How does a binder grip a surface where greasy side chains lie among charged and polar ones? It has to cover the hydrocarbon without stripping water from polar groups and leaving them with no partner. That is the problem posed by this site on the ferredoxin subunit of the naphthalene 1,2-dioxygenase system, and the binder here is a nanobody of 123 residues. Every structure and binding outcome below is computed, and none is measured.

Target sequence: MTVLNKKQSFIYETKAWRIVMSWIGVCDAEQVQEDFPFSGNVEGKEIGVYLIDGEYYALEDVCPHAYALLSQGFVEDGKVECPLHEAVFDVKTGQCLHGPGGRNLNRYPVRVFENQIQITFVEETVA

Starting nanobody: QVQLVESGGGLVQAGGSLRLSCAASESGFRIFTLGWFRQAPGPEREFVATIIVGSGSTYYRNSVKGRFTISRDNAKNTVYLQMNNMKPEDTAVYYCAAEARPDERGARSEFYWGQGTQVTVSS

Predicted structure:
């Protein structure tokens, strides 16, 4: 596999779209603990922030089946279980591991800046 | 403790309206969501509508969008379901539900349910 082949396979996507990232403050870093994830509304989206093995993860927080806040449910071994039962998601990937209807959760890039948890939404612009 | 008391169920003609109420009381708990589920004979309990307590965001089952409205009053402990343009398929026992967590470190949220109120839509 050559570098030219990879570049050519992605040219259409780069020509049509330009991704702009803006970092948005969510909470202080100490508000996210391994046994107590953070749940909050960030620009109209319900976001859960988790601390797993020293790393932060941000996921869509409303369970697609039961419309419960996932981050307030059971978190163990890098998995979150919906408090209404049956739906289990991998926190690191957002992948639905068990449950009816099986859609994955949206993930958001996350960083710590000046002791603040920040996330970004992908913004698409036509170049 | 979380206690949920529904009211407002009854019989309504197709095309009519009905308003359900749910008074929530809690001691030693924080409520994160309040909502409505329903159960007709045969099918399992199905989601109808929910409101996120902190943000006020609302979510609806597709089949009730535009006909049902969930709201929470200024008392913050009462949630309503306004049901307009009702159809026979809306016939069910309607349950108020709360996602709530004890005010204790390491606790997790669970779902709490009211006793249910019957809603019957006649043709």
């Amino acid at each position: 596999m050559t570098v030219l082949n990879k570049k050519q396979s992605f040219i259409y996507e780069t020509k049509a779209w330009r991704i702009v990232m803006s970092w948005i403050g969510v909470c202080d870093a100490e508000q996210v603990q391994e046994d107590f994830p953070f749940s909050g509304n960030v620009e109209g989206k319900e976001i859960g922030v988790y601390l797993i093995d020293g790393e932060y993860y941000a996921l869509e927080d409303v369970c697609p089946h039961a419309y419960a806040l996932l981050s307030q449910g059971f978190v163990e071994d890098g998995k979150v279980e919906c408090p209404l039962h049956e739906a289990v998601f991998d926190v690191k990937t957002g992948q639905c591991l068990h449950g009816p209807g099986g859609r994955n959760l949206n993930r958001y890039p996350v960083r710590v800046f000046e002791n603040q948890i920040q996330i970004t939404f992908v913004e698409e612009t036509v170049a | 403790q979380v206690q949920l008391v529904e009211s407002g169920g009854g019989l309504v003609q197709a095309g009519g309206s009905l308003r359900l109420s749910c008074a929530a009381s809690e001691s030693g708990f924080r409520i994160f969501t309040l909502g409505w589920f329903r159960q007709a004979p045969g099918p399992e309990r199905e989601f109808v509508a929910t409101i996120i307590v902190g943000s006020g965001s609302t979510y609806y089952r597709n089949s009730v969008k535009g006909r049902f409205t969930i709201s929470r009053d200024n008392a913050k402990n009462t949630v309503y379901l306004q049901m307009n343009n009702m159809k026979p398929e809306d016939t069910a026992v309607y349950y108020c539900a709360a996602e709530a967590r004890p005010d204790e470190r390491g606790a997790r949220s669970e779902f709490y349910w009211g006793q249910g109120t019957q809603v019957t839509v006649s043709s």

Residues are numbered sequentially along each chain, without an antibody numbering scheme. Each design adds one mutation to the current lead, the best sequence so far, and is judged against it.

Might the E99Q design, altered in CDR3, be expected to bind more poorly than the starting nanobody?

Result: No, it is predicted to bind better, and it becomes the current lead. Like the glutamate before it, binder Gln99 rests against target Ala68, Leu69 and Pro83 and hydrogen bonds to the Leu69 backbone. Elsewhere, binder Arg108 loses contact with target Gly73. No new contact explains the gain, but a neutral amide probably costs less to bury among nonpolar residues than a charged carboxylate.

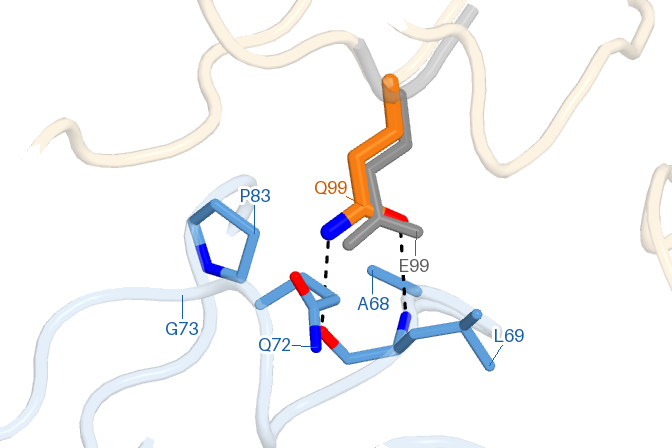
E99Q is shown with the old side chain in gray, the new one in orange, and target residues including Ala68, Leu69 and Pro83 in blue. Dashes in these pictures mark polar contacts in a single prediction; some don't hold up in repeat predictions, and the text doesn't count them.

How is F32M, in CDR1, expected to compare with the current lead?

Result: Predicted binding is comparable, so the lead stands. Both phenylalanine and methionine lie against target Leu69 and Gln72, which suggests that this contact does not need an aromatic ring.

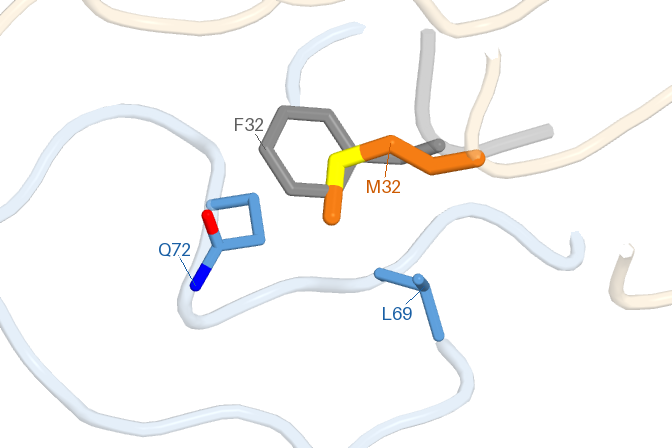
F32M is shown beside target Leu69 and Gln72.

Would you estimate that R105S, in CDR3, improves, impairs or maintains binding?

Result: It is expected to maintain binding, and is not kept. In the starting model, binder Arg105 has a hydrogen bond to target Gln33 and a salt bridge to target Asp35, but in the current lead it only grazes Asp35. Serine just brushes target Phe36, so one marginal contact seems to replace another.

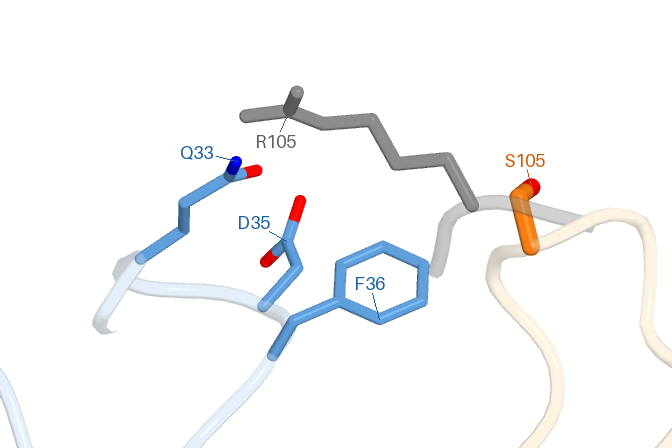
R105S is shown with target Gln33, Asp35 and Phe36.

What happens to affinity when S109R is introduced into CDR3?

Result: Predicted affinity falls, and the lead keeps its serine. Binder Ser109 nestles against target Gln72 and makes two hydrogen bonds to its backbone, one of them from its own backbone. Arginine gives all this up for a contact with target Gly73, while binder Phe111 loses touch with target Ala68. The long side chain probably cannot fit where the loop comes so close, and displaces it.

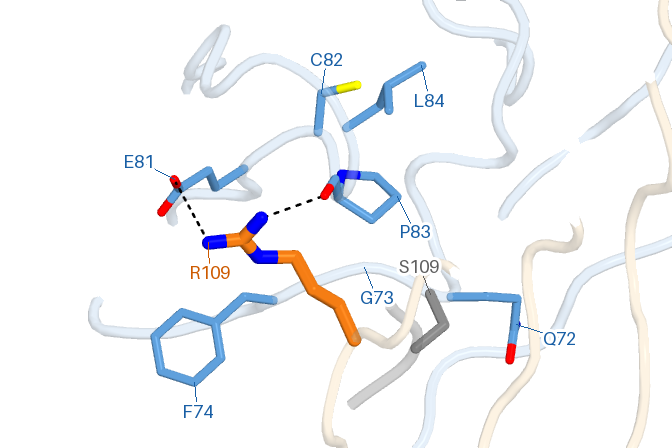
S109R is shown among target residues including Gln72, Gly73 and Pro83.

Could R108T, one position earlier in CDR3, cost the binder some of its grip?

Result: No, the modelled grip stays about as before, and the lead is unchanged. Binder Arg108 leans on target Phe74, and threonine preserves that contact while also meeting target Gly73. Arginine's length and charge appear dispensable here.

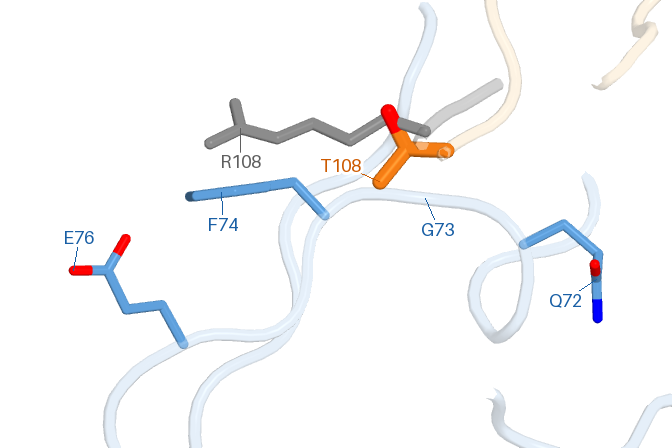
R108T is shown with target Gln72, Gly73, Phe74 and Glu76.

Is F32L, in CDR1, a mutation you would regret ordering, going by the predictions?

Result: No, computed binding improves, and E99Q/F32L becomes the current lead. Binder Phe32 touches target Leu69 and Gln72, whereas Leu32 touches only Gln72, so the contacts alone do not explain the gain. Perhaps compact, branched leucine fits more easily than either a broad ring or the longer, more flexible methionine.

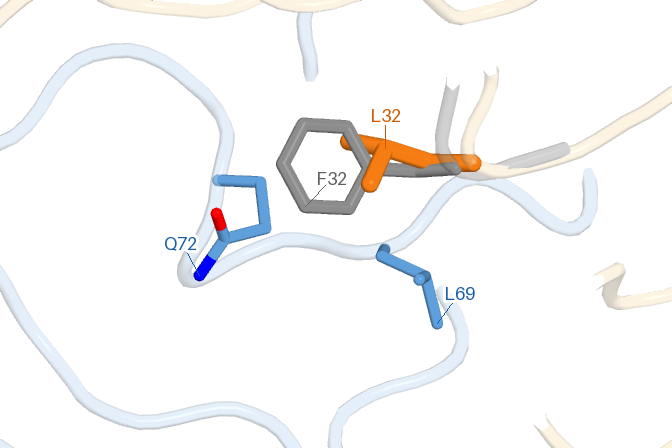
F32L is shown next to target Leu69 and Gln72.

Might the I52L design, altered in CDR2, be expected to bind more poorly?

Result: No, predicted binding is similar, and isoleucine stays. In the current lead, binder Ile52 sits against target Leu69. Leucine does the same and also reaches target Glu46. These two hydrophobic side chains of equal size seem to do much the same job, despite the added contact.

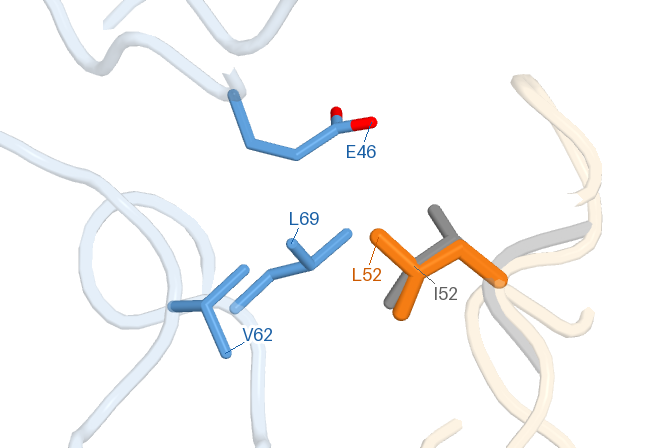
I52L is shown with target Glu46, Val62 and Leu69.

What binding outcome would you expect for S55P, in CDR2, relative to the current lead?

Result: Binding is predicted to be impaired, and the mutation is dropped. Binder Ser55 touches target Asn41 and hydrogen bonds to target Glu46. Proline retains the Asn41 contact but has neither a hydroxyl nor a backbone NH to offer the carboxylate. The missing bond is a plausible cause, and proline's ring may also constrain the loop.

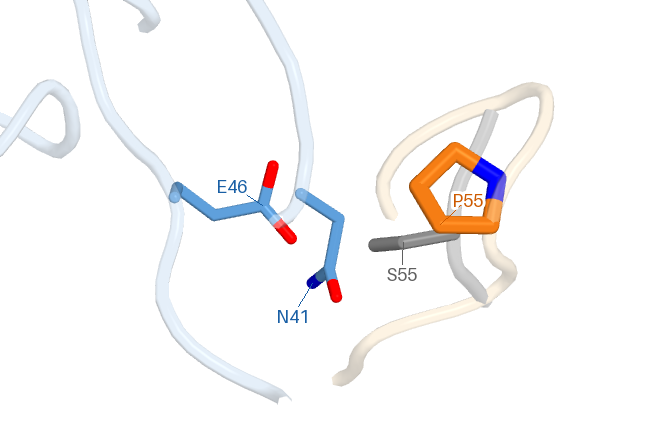
S55P is shown beside target Asn41 and Glu46.

Is F111M, in CDR3, likely to improve, impair or maintain binding?

Result: It maintains predicted binding, leaving the lead as it is. Binder Phe111 covers a nonpolar patch formed by target Ala68, Pro83 and Leu84. Methionine lets go of Ala68 but still covers the other two, which is apparently enough.

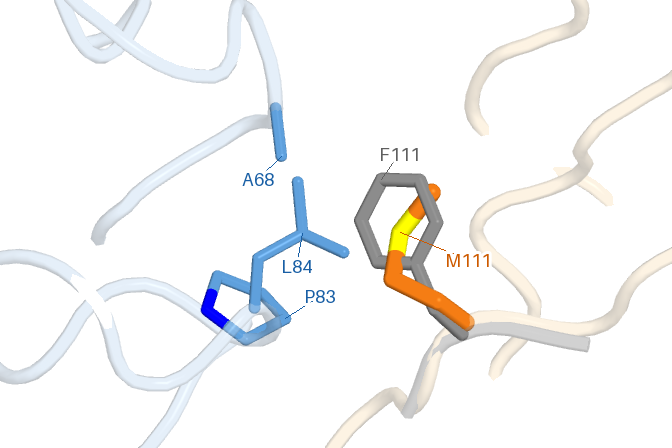
F111M is shown with target Ala68, Pro83 and Leu84.

What becomes of affinity when CDR3 carries G106S?

Result: Computed affinity holds steady, and the mutation is not adopted. Binder Gly106 only skims target Asp35, and serine makes an equally faint contact with target Phe36. Neighboring binder Arg105 loses the hydrogen bond to target Gln33 that it makes in the current lead, which suggests that this bond contributes little.

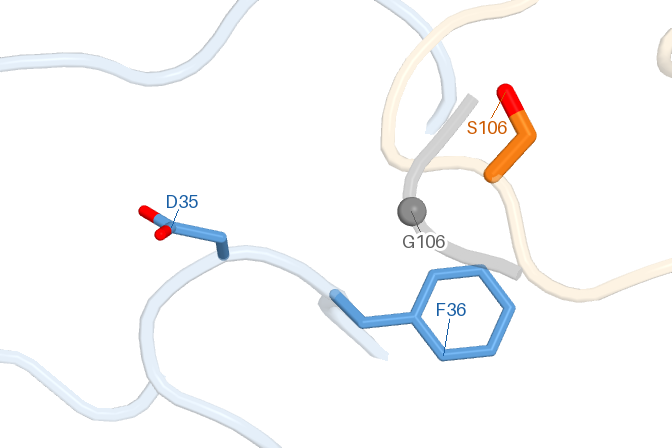
G106S is shown near target Asp35 and Phe36.

Could Y59D, in CDR2, loosen the binder's hold on the target?

Result: Yes, the modelled hold loosens, so tyrosine remains. Binder Tyr59 lies against target Val62 and Tyr67, while the shorter aspartate reaches only Tyr67. The penalty probably comes from removing a broad ring and setting a charge beside largely nonpolar side chains.

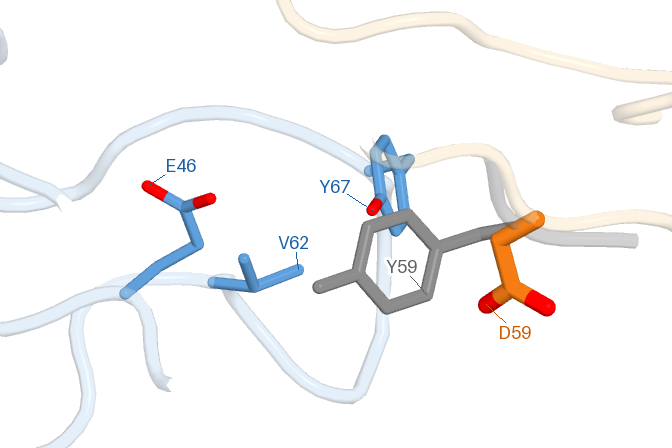
Y59D is shown with target Glu46, Val62 and Tyr67.

As far as binding goes, would you regret ordering S55A, in CDR2?

Result: Probably, since predicted binding gets worse, and the lead stands. Alanine still touches target Asn41 but cannot make serine's hydrogen bond to target Glu46. Because this mutation removes only the hydroxyl, it points to the value of that group more directly than proline does.

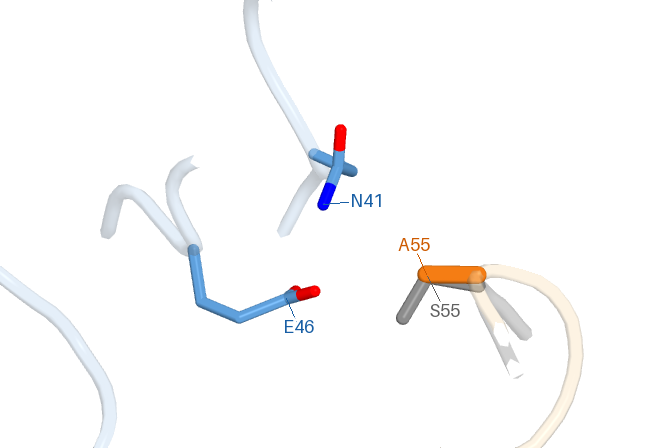
S55A is shown next to target Asn41 and Glu46.

Might R101K, in CDR3, be expected to weaken binding?

Result: No, similar binding is expected, and arginine stays. In the current lead, binder Arg101 rests on target Phe36 and hydrogen bonds to target Gln72. Lysine keeps the bond but not the Phe36 contact, and binder Arg105 again loses its bond to target Gln33. Neither lost contact seems essential.

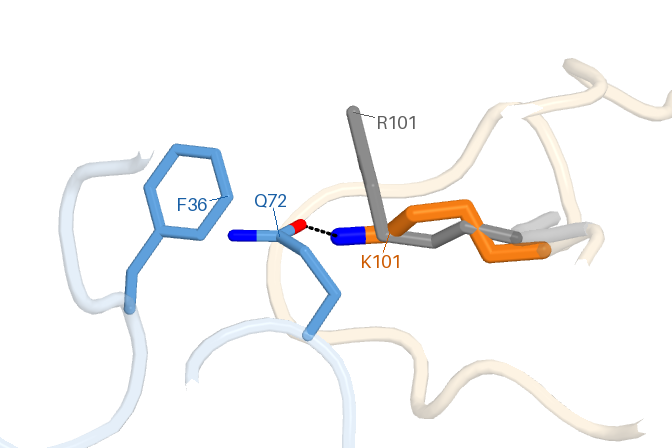
R101K is shown with target Phe36 and Gln72.

How should S55H, in CDR2, fare against the current lead?

Result: Its predicted binding is impaired, and it is set aside. Like serine, histidine touches target Asn41 and hydrogen bonds to target Glu46, so the contacts do not account for the loss. Taken with proline and alanine, it suggests that the position needs both a hydrogen bond and a small side chain to make it.

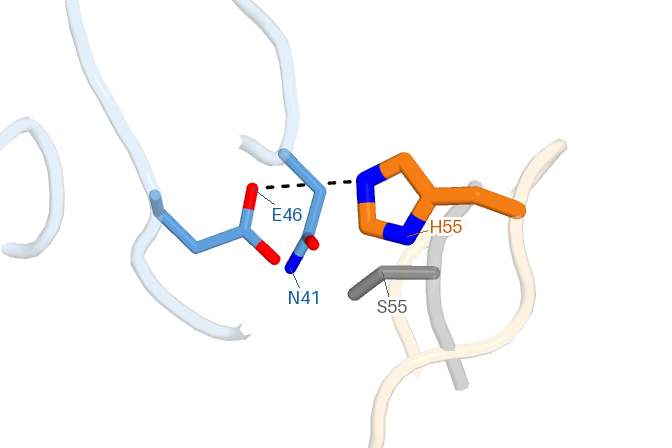
S55H is shown alongside target Asn41 and Glu46.

Would you expect T33S, in CDR1, to improve, impair or maintain binding?

Result: It is predicted to impair binding, and threonine is retained. Binder Thr33 presses against target Leu69, whereas serine has no lasting contact with the target. Binder Ser57 gains a hydrogen bond to target Asn41, evidently without making up the difference. Threonine's extra methyl group likely supplies the fit against Leu69.

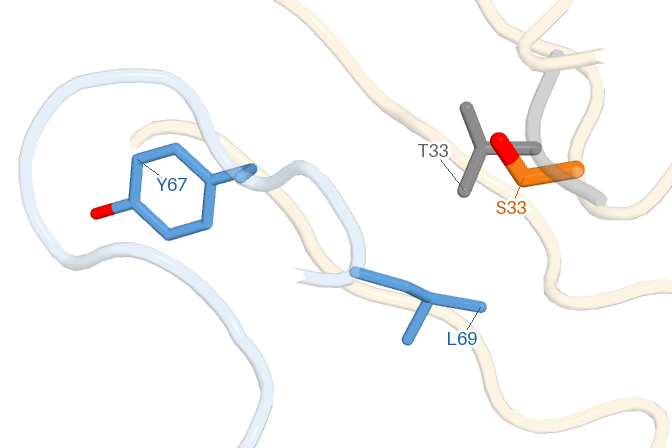
T33S is shown beside target Tyr67 and Leu69.

What happens to affinity with T33D at the same CDR1 position?

Result: Predicted affinity falls steeply, and the lead is unchanged. In place of threonine's contact with target Leu69, aspartate merely grazes target Tyr67, Ala68 and Leu69. Binder Arg105 gains a salt bridge to target Asp35, but this does not rescue the design. Aspartate probably loses the packing, as serine does, and adds the cost of a charge in nonpolar surroundings.

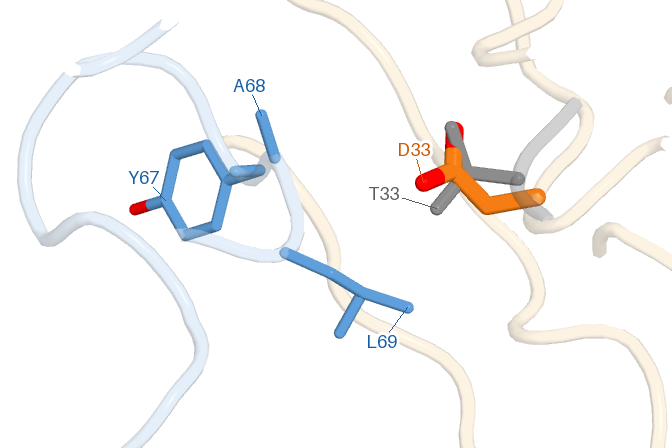
T33D is shown with target Tyr67, Ala68 and Leu69.

The best design overall is E99Q/F32L. It is predicted to bind far better than the starting nanobody, though confidence in its modelled interface is only moderate.

Final nanobody: QVQLVESGGGLVQAGGSLRLSCAASESGFRILTLGWFRQAPGPEREFVATIIVGSGSTYYRNSVKGRFTISRDNAKNTVYLQMNNMKPEDTAVYYCAAQARPDERGARSEFYWGQGTQVTVSS

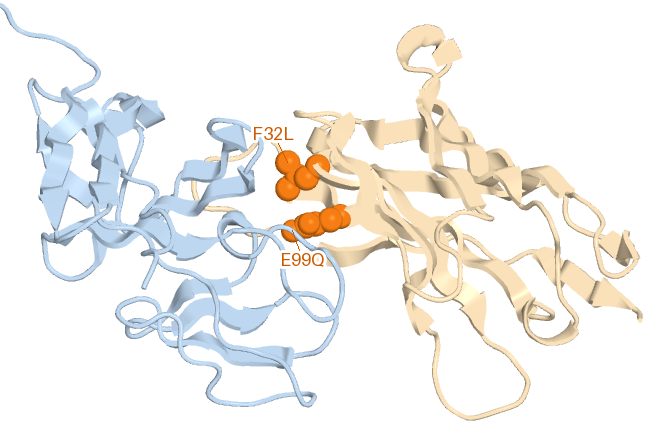
The whole final complex is shown with the target in pale blue, the binder in pale orange, and the changed binder side chains, Leu32 and Gln99, as orange spheres.

What, then, does this target want from a binder? Around target Tyr67, Ala68 and Leu69, the predictions favor uncharged side chains of the right shape: glutamine over glutamate at binder position 99, threonine with its methyl group at 33, and tyrosine over aspartate at 59. At binder position 32, beside target Gln72, they prefer leucine to phenylalanine or methionine. They also favor small hydrogen-bonding residues at two spots, binder Ser55 facing target Glu46 and binder Ser109 against the backbone of target Gln72.

The binder's framework adds aromatic cover, with Phe47 on target Tyr67 and both Phe37 and Trp113 on target Leu84, although no mutation tests these. Binder positions 52, 101, 105, 106, 108 and 111 each tolerate the one substitute tried, with no clear predicted gain.

The predictions argue against a negative charge at binder positions 33, 59 and 99, against trimming Thr33 to serine, against removing the hydroxyl of Ser55, and against bulky replacements for Ser55 or Ser109. They favor a close, uncharged fit around target Leu69 over extra polar contacts elsewhere.